The target is Activator of Hsp90 ATPase homologue 1/2-like C-terminal domain-containing protein, from Bacteroidota.

Target sequence, possibly a single domain: MTTQDPPIITTQEFNIPTEKLWEIITTPKLMRSWFFEQIQDFKAEKGFSTTFLIEHENRRFTHQWTIILVDKPNTIVYQWNYKEHQGDSTVTFNITPTITGCKLTVTAKTLEDFPQDIPEFKRESCIGGWQYFINERLKAYVSQ

Starting minibinder, 64 residues: MKTALEELEELEEMAADFGFFLIFFSNDRKKARKRLRKGAPPTPAQRRMLDFFRRQYEAYLRRQ

Backbone model:
């Protein structure tokens, strides 16, 4: 993932109201079911920060999240980086109403280059990860 | 006939080749490996994860 790459954009439509999806993506107990079970504390409030560790392939990935914008129930923006690694990004969750429910658009934009020699930061890996979380895990969670 | 563990191991080899394995999968994948190594069948969530990986790999092959 580099600053020269276009943003990663992932979309999913849901048959629930905007406000209900907002609750699902901003309530830590619910987020642990579809996103990361390692999430500890979380508040959809500008300036809130949290961290959590995931270890993969003998590498450490301490996620560092800072909430930089909240427009409830439509938009939340993360600053998203890792303690052990160079790089920085924003991730925007945007919920818009549709005739039958709502549409989620997740936009991951690289602000500072991530290490090019770490496989987990390859663009195709990041695309697949967002597709897994949004199009598989979140979709399945909502469709219960 | 492939077991779910063999399927996971095969997908991991292929993913390493094209760099598809992710932080996002690490916890789900570890849980699946632990369960499948004990001989238990995959849970419905684990089956969905394996099916997702297969679809991603098949899409990669079509682009070659």
């Amino acid at each position: 993932m580099t600053t020269q790459d276009p943003p990663i954009i992932t979309t999913q439509e849901f048959n629930i109201p905007t406000e209900k999806l907002w609750e699902i993506i901003t309530t830590p107990k619910l987020m642990r079911s579809w996103f990361f079970e390692q999430i500890q504390d979380f508040k959809a409030e500008k300036g809130f920060s949290t961290t959590f560790l995931i270890e993969h392939e003998n590498r450490r990935f301490t996620h560092q999240w800072t909430i930089i914008l909240v427009d409830k129930p439509n938009t939340i923006v993360y600053q998203w980086n890792y303690k052990e690694h160079q790089g920085d990004s924003t991730v925007t969750f945007n919920i818009t109403p549709t005739i039958t429910g709502c549409k989620l658009t997740v936009t991951a934009k690289t602000l500072e280059d991530f290490p090019q020699d770490i496989p987990e930061f390859k663009r195709e890996s990041c695309i697949g990860g967002w597709q897994y979380f949004i199009n598989e895990r979140l979709k399945a969670y909502v469709s219960q | 006939m492939k077991t779910a563990l063999e399927e996971l191991e095969e997908l991991e080899e292929m993913a390493a080749d094209f760099g598809f394995f992710l932080i996002f999968f690490s916890n789900d994948r570890k849980k699946a490996r632990k369960r499948l190594r004990k001989g238990a069948p995959p849970t419905p969530a684990q089956r969905r994860m394996l099916d997702f990986f297969r679809r991603q790999y098949e899409a990669y092959l079509r682009r070659q």

The structures and binding effects described here, however plausible, are computed predictions rather than measurements.

## Candidate 1: position 21

Arginine in place of Phe21, in the binder's loop, is predicted to impair binding. The phenylalanine only grazes target Ser125, whereas arginine lies against target Pro119 and Glu120 and makes a backbone hydrogen bond to Ser125. These added contacts do not explain the setback. The starting design remains the current lead.

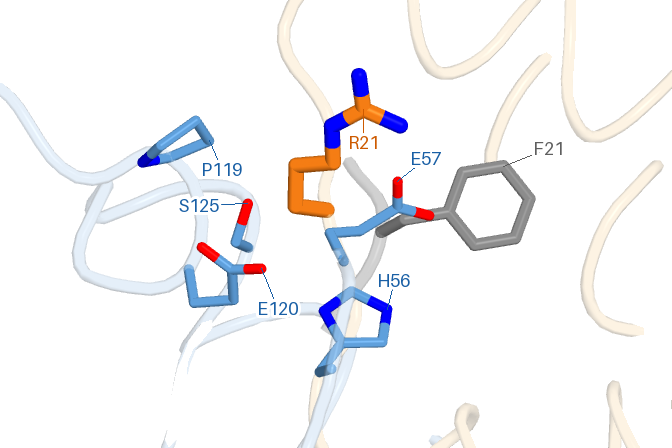
Arginine in place of Phe21 near target Pro119, Glu120 and Ser125, with the old side chain gray, the new one orange and target residues blue. In every panel, a dashed line is a polar contact in that particular model; the description keeps to bonds found in a majority of the models.

## Candidate 2: positions 31 and 52

Tyrosine in place of Lys31 in binder helix 2, with methionine in place of Phe52 in helix 3, is predicted to be damaging. In the current lead, Lys31 forms a salt bridge with target Glu37, and Phe52 rests on target Gln131, Tyr132 and Glu136. The candidate cannot be placed reliably on the target. Losing the charge, the ring or both could be responsible.

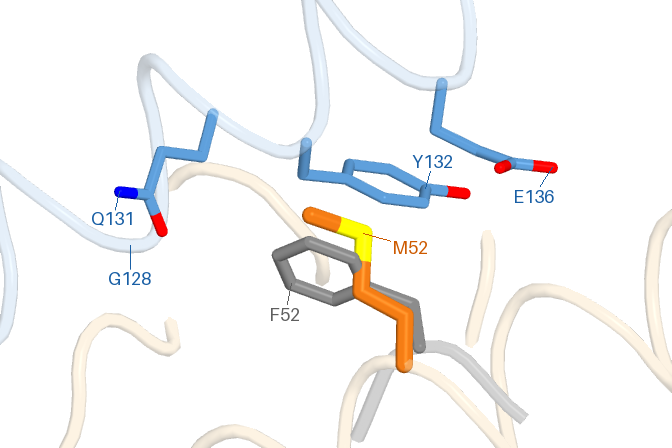
Methionine in place of Phe52, with target Gln131, Tyr132 and Glu136.

## Candidate 3: positions 24 and 26

Glutamine in place of Phe24 and tyrosine in place of Ser26, both in helix 2, are predicted to be tolerated. Gln24 keeps the contacts with target Gly129 and Phe133 but loses Phe36. Tyr26 settles against target Ile54 and His56, which serine only brushes, and the binder's loop gains contacts with target Glu120, Glu124 and Ser125. Gains and losses may cancel, and neither mutation is kept.

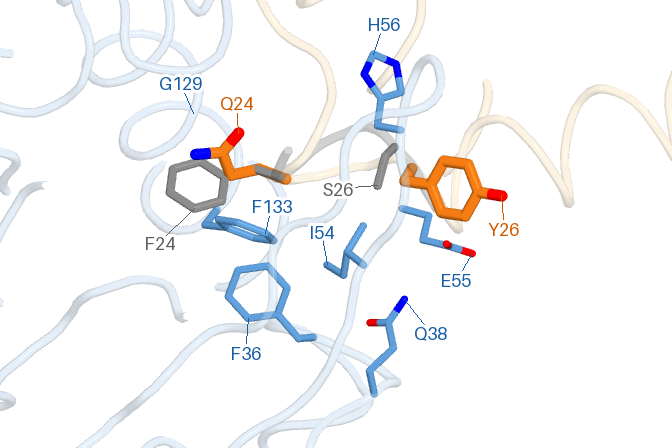
Glutamine in place of Phe24 and tyrosine in place of Ser26, with target Phe36, Ile54, His56 and Phe133.

## Candidate 4: position 28

Lysine in place of Asp28, in helix 2, is predicted to impair binding severely. The aspartate hydrogen-bonds to target Tyr132 and forms a salt bridge with target Arg137. With lysine, no trustworthy binding arrangement emerges. Reversing the charge probably turns attraction to Arg137 into repulsion.

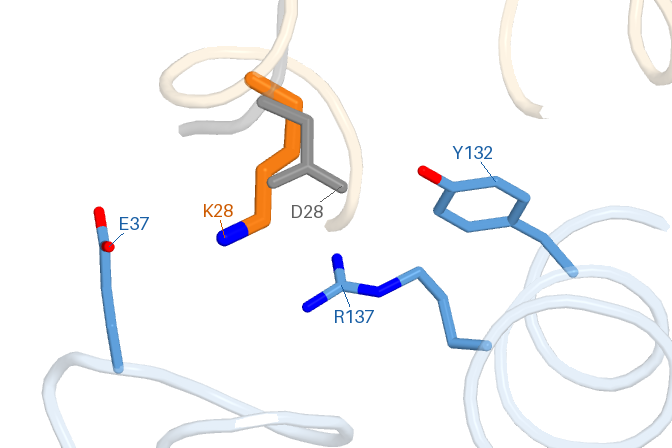
Lysine in place of Asp28, with target Glu37, Tyr132 and Arg137.

## Candidate 5: positions 23 and 25

With leucine in place of Ile23 and tryptophan in place of Phe25, both in helix 2, predicted binding is essentially unchanged. Leu23 retains target Phe61 and Glu120 and also reaches Ile54 and His56, while Trp25 loses the phenylalanine's hold on target Tyr132. Binder Phe21 picks up target Glu120 and Ser125. Extra packing may offset the lost aromatic contact, and the current lead stands.

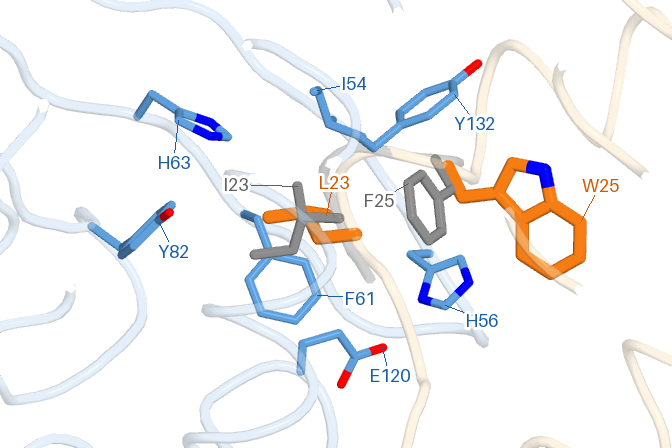
Leucine in place of Ile23 and tryptophan in place of Phe25, with target Ile54, His56, Phe61 and Tyr132.

## Candidate 6: position 28

Methionine in place of Asp28 is predicted to be damaging. Its contacts are uncertain, but methionine has no carboxylate to reproduce the bonds to target Tyr132 and Arg137. Since an uncharged replacement also suffers, though less than lysine, the aspartate's own interactions appear valuable.

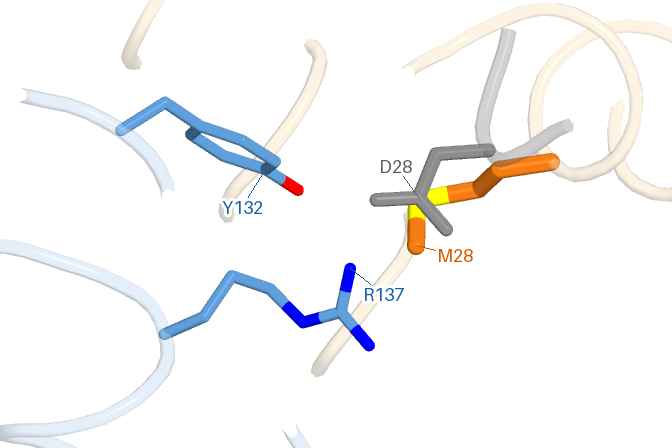
Methionine in place of Asp28, with target Tyr132 and Arg137.

## Candidate 7: position 20

In the loop, glutamine in place of Phe20 is predicted to impair binding. The ring lies on target Ser125 and Gly128, while glutamine merely skims the nearby surface. Binder Phe21 gains a backbone hydrogen bond to Ser125, apparently too little to compensate. Small residues leave this target helix exposed, which may suit a broad nonpolar partner.

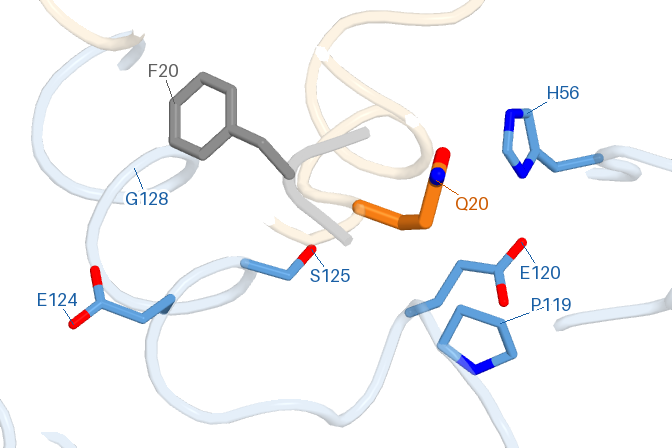
Glutamine in place of Phe20, with target Glu120, Ser125 and Gly128.

## Candidate 8: position 23

Alanine in place of Ile23 is predicted to be damaging. Isoleucine sits against target Phe61 and Glu120. Alanine keeps Glu120 and meets target His56 but no longer reaches Phe61. Together with the tolerated leucine in candidate 5, this suggests that the site needs a hydrophobic side chain long enough to meet that ring.

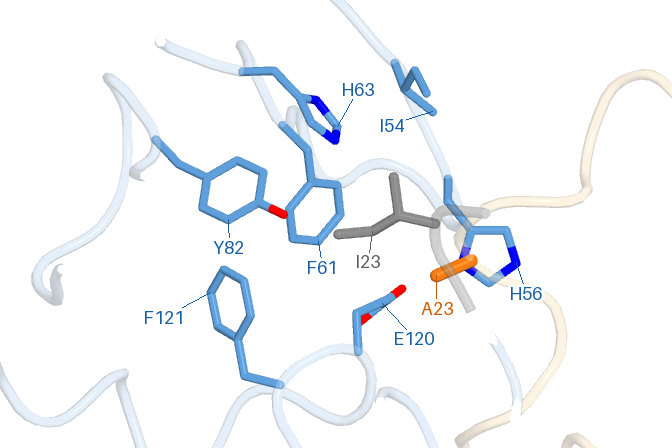
Alanine in place of Ile23, with target His56, Phe61 and Glu120.

## Candidate 9: positions 22 and 28

Tyrosine in place of Leu22 in the loop, combined with phenylalanine in place of Asp28, is predicted to be highly damaging. Leu22 has only a glancing contact with target His56, whereas Asp28 bonds to target Tyr132 and Arg137. The new complex is too uncertain to interpret. Earlier results make loss of the aspartate a likely cause, though Tyr22 may contribute.

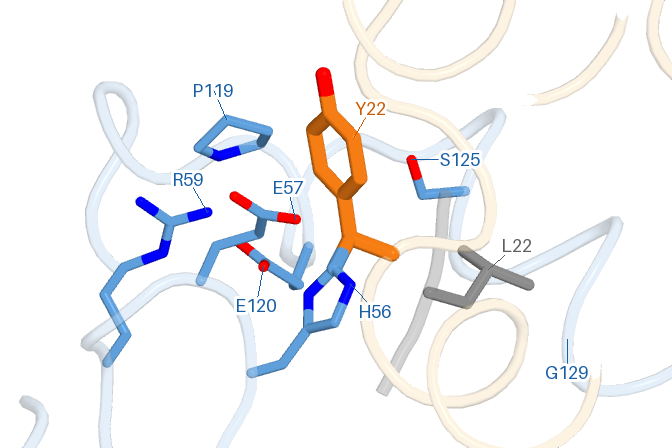
Tyrosine in place of Leu22, with target His56, Ser125 and Gly129.

## Candidate 10: position 24

Valine in place of Phe24 is predicted to be tolerated. Valine gives up target Phe36 and Gly129, keeps Phe133 and adds Tyr132. In the binder's loop, Phe20 gains target Glu124, and Phe21 gains target His56 and Glu57. The large ring at position 24 seems dispensable, but the current lead stays as it is.

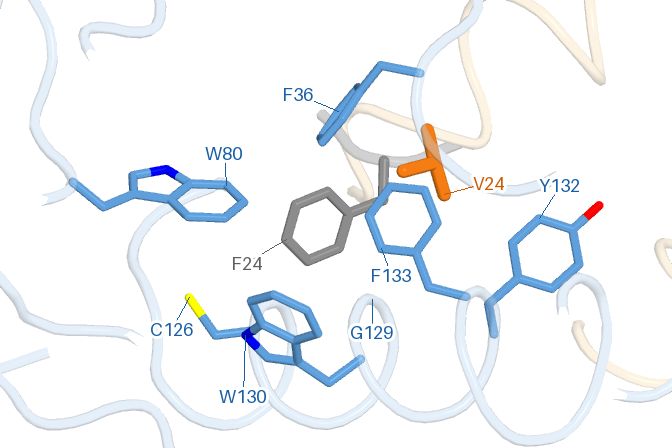
Valine in place of Phe24, with target Phe36, Gly129, Tyr132 and Phe133.

## Candidate 11: positions 24 and 25

Alanine in place of Phe24, together with leucine in place of Phe25, is predicted to improve binding greatly. Ala24 loses target Phe36 but nestles against Gly129, Phe133 and now Tyr132, while Leu25 preserves its position's contact with Tyr132. Binder Gly19 gains a backbone hydrogen bond to target Lys122, and binder Phe20 and Phe21 reach target Glu124 and His56, respectively.

Less bulk may let helix 2 and the loop seat more comfortably. Shrinking position 24 to valine brings no benefit, however, and neither new mutation is tested alone, so the credit belongs to the pair. This candidate becomes the current lead.

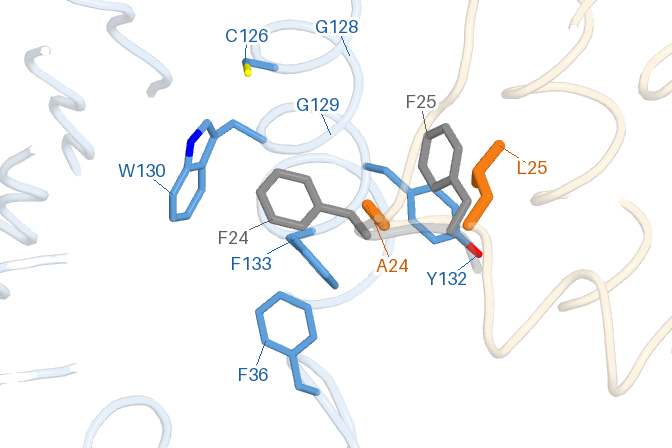
Alanine in place of Phe24 and leucine in place of Phe25, with target Phe36, Gly129, Tyr132 and Phe133.

## Candidate 12: position 56

Phenylalanine in place of Gln56, in binder helix 3, is predicted to be advantageous. A hydrogen bond to target Gln131 gives way to packing across Ile127, Gly128 and Gln131. Binder Phe20 adds target Lys122 and Ser125, and binder Leu22 moves from target Ser125 to Gly129. Covering the nonpolar patch around Gly128 plausibly outweighs a hydrogen bond for which water competes. The mutation joins Ala24 and Leu25 in the current lead.

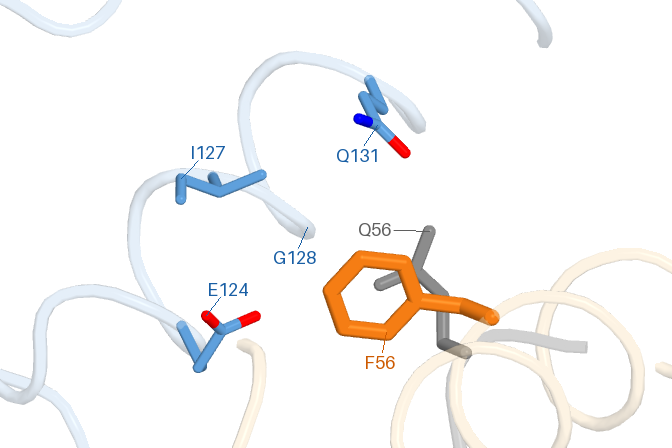
Phenylalanine in place of Gln56, with target Ile127, Gly128 and Gln131.

## Candidate 13: position 20

Leucine in place of Phe20 is predicted to be neutral. The ring spans target Lys122, Glu124 and Ser125, whereas leucine holds only Glu124, and binder Phe56 loses target Ile127 and Gln131. The contacts do not show why this costs so little, though the contrast with glutamine suggests that hydrophobicity matters more than aromaticity. Phe20 is retained.

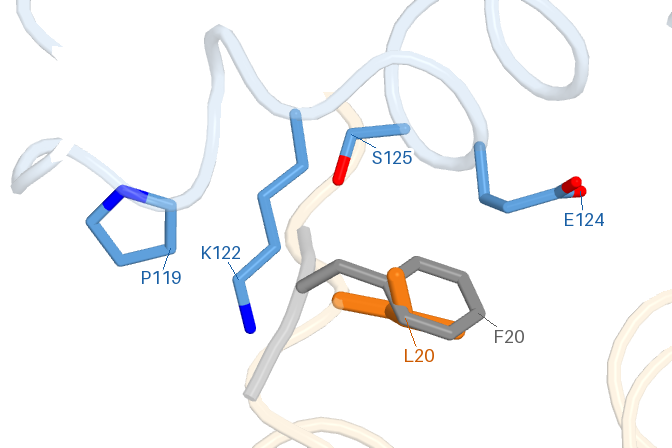
Leucine in place of Phe20, with target Lys122, Glu124 and Ser125.

## Candidate 14: positions 20 and 48

Glutamate in place of Phe20, with aspartate in place of Arg48 in helix 3, is predicted to impair binding sharply. In the current lead, Phe20 covers target Lys122, Glu124 and Ser125, and Arg48 lightly touches target Glu136 and Ala140. The candidate's position on the target is unresolved. Both mutations add negative charge near target glutamates, so repulsion may compound the loss of the ring.

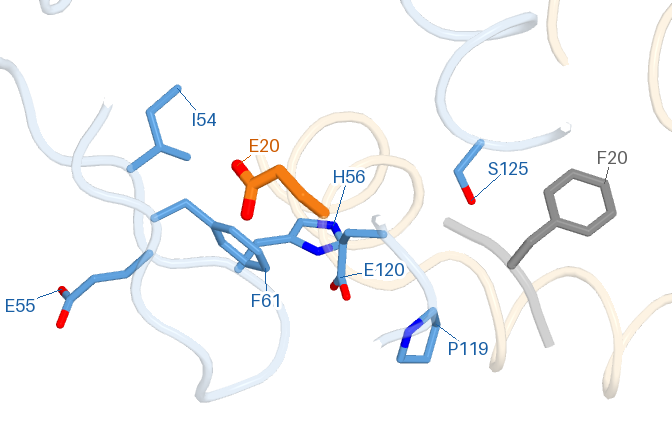
Glutamate in place of Phe20, overlaid on the earlier design's pose, with target Pro119, Glu120 and Ser125.

## Candidate 15: position 52

Leucine in place of Phe52 is predicted to be severely damaging. The phenylalanine lies against target Gln131 and Tyr132, but leucine meets Glu136 instead. The binder shifts: Gly19 loses its hydrogen bond to target Lys122, and Phe20 slides from target Lys122 and Glu124 toward Glu120 and Cys126. The flat ring seems to set the binder's orientation in a way that a smaller, branched side chain cannot.

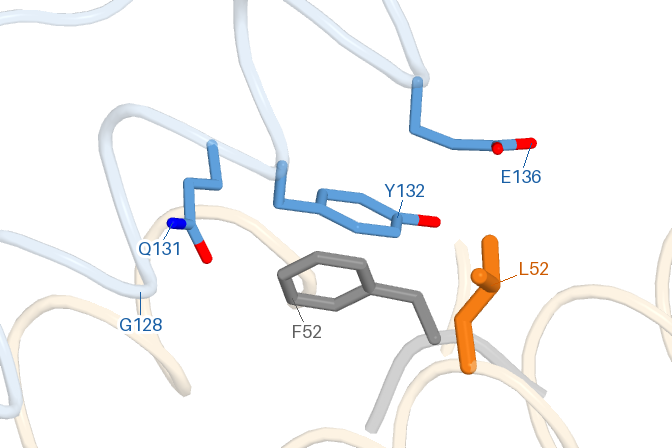
Leucine in place of Phe52, with target Gln131, Tyr132 and Glu136.

## Candidate 16: positions 16 and 21

Lysine in place of Ala16 in helix 1 and glycine in place of Phe21 are predicted to be tolerated. Ala16 has no lasting target contact, and lysine only grazes target Glu57. Gly21 gives up packing against target His56, Pro119 and Glu120 but keeps the backbone hydrogen bond to Ser125. Neighboring contacts rearrange, including a new backbone hydrogen bond from binder Phe18 to target Lys122, which may compensate. Neither mutation is carried forward.

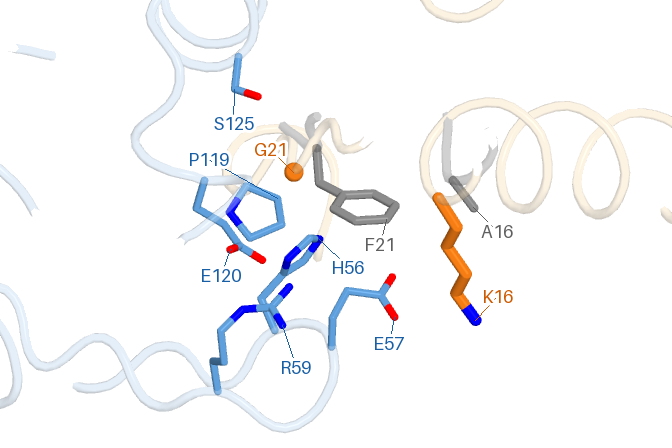
Glycine in place of Phe21 and lysine in place of Ala16, with target His56, Glu57, Glu120 and Ser125.

## Candidate 17: positions 28 and 29

In helix 2, serine in place of Asp28 and proline in place of Arg29 are predicted to impair binding greatly. Asp28 engages target Tyr132 and Arg137, while Arg29 hydrogen-bonds to target His56 and pairs with Glu57. Neither replacement maintains a target contact. The binder shifts, bringing its Phe53 onto Tyr132 while its loop loses contacts with target Lys122 and Glu124. The missing salt bridges are a likely cause, and proline may also distort the helix.

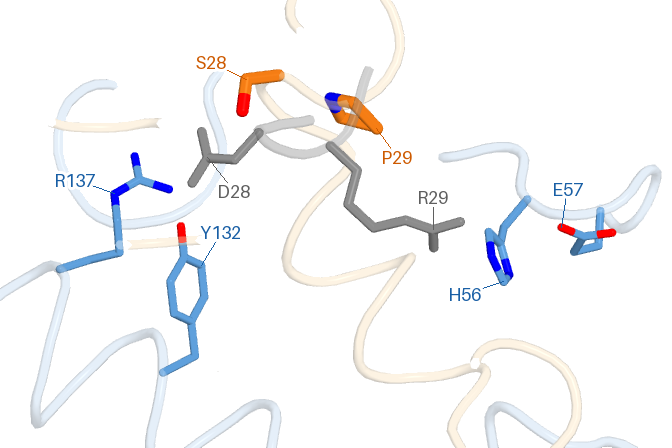
Serine in place of Asp28 and proline in place of Arg29, with target His56, Glu57, Tyr132 and Arg137.

## The resulting design

The best design is candidate 12, with alanine in place of Phe24, leucine in place of Phe25 and phenylalanine in place of Gln56. It is predicted to bind far better than the starting design, and its interface is modelled with confidence.

Final sequence: MKTALEELEELEEMAADFGFFLIALSNDRKKARKRLRKGAPPTPAQRRMLDFFRRFYEAYLRRQ

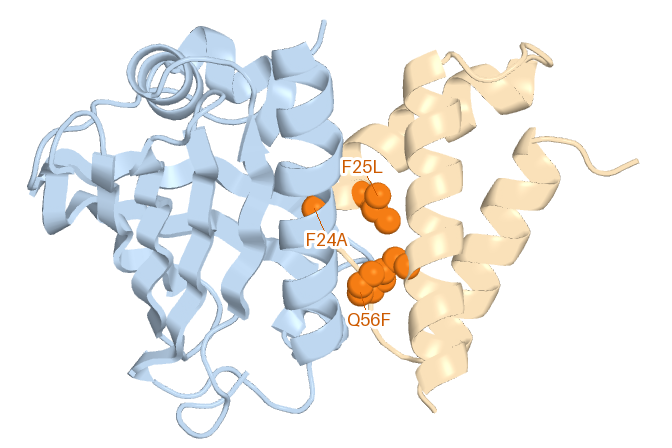
The whole final complex, with the target pale blue, the binder pale orange and the side chains that differ from the start as orange spheres.

## What this target wants

The predictions favor close nonpolar packing along the target helix from Glu124 to Phe133. On the binder, that means alanine at position 24 paired with leucine at 25, phenylalanine at 56 over target Ile127 and Gly128, and phenylalanine at 52 against target Gln131 and Tyr132. Binder position 20 suits phenylalanine or leucine, and position 23 suits isoleucine or probably leucine, long enough to reach target Phe61.

Among polar contacts, binder Asp28 has the strongest support, bonding to target Tyr132 and Arg137. Binder Arg29, Lys31 and Arg55 form modelled salt bridges with target Glu57, Glu37 and Glu136, respectively, although none is tested alone.

The predictions argue against replacing binder Asp28 or Phe52, shortening Ile23 to alanine, placing arginine at 21, or making position 20 polar or acidic. They favor side chains that match the local shape and charge over simply adding bulk or contacts.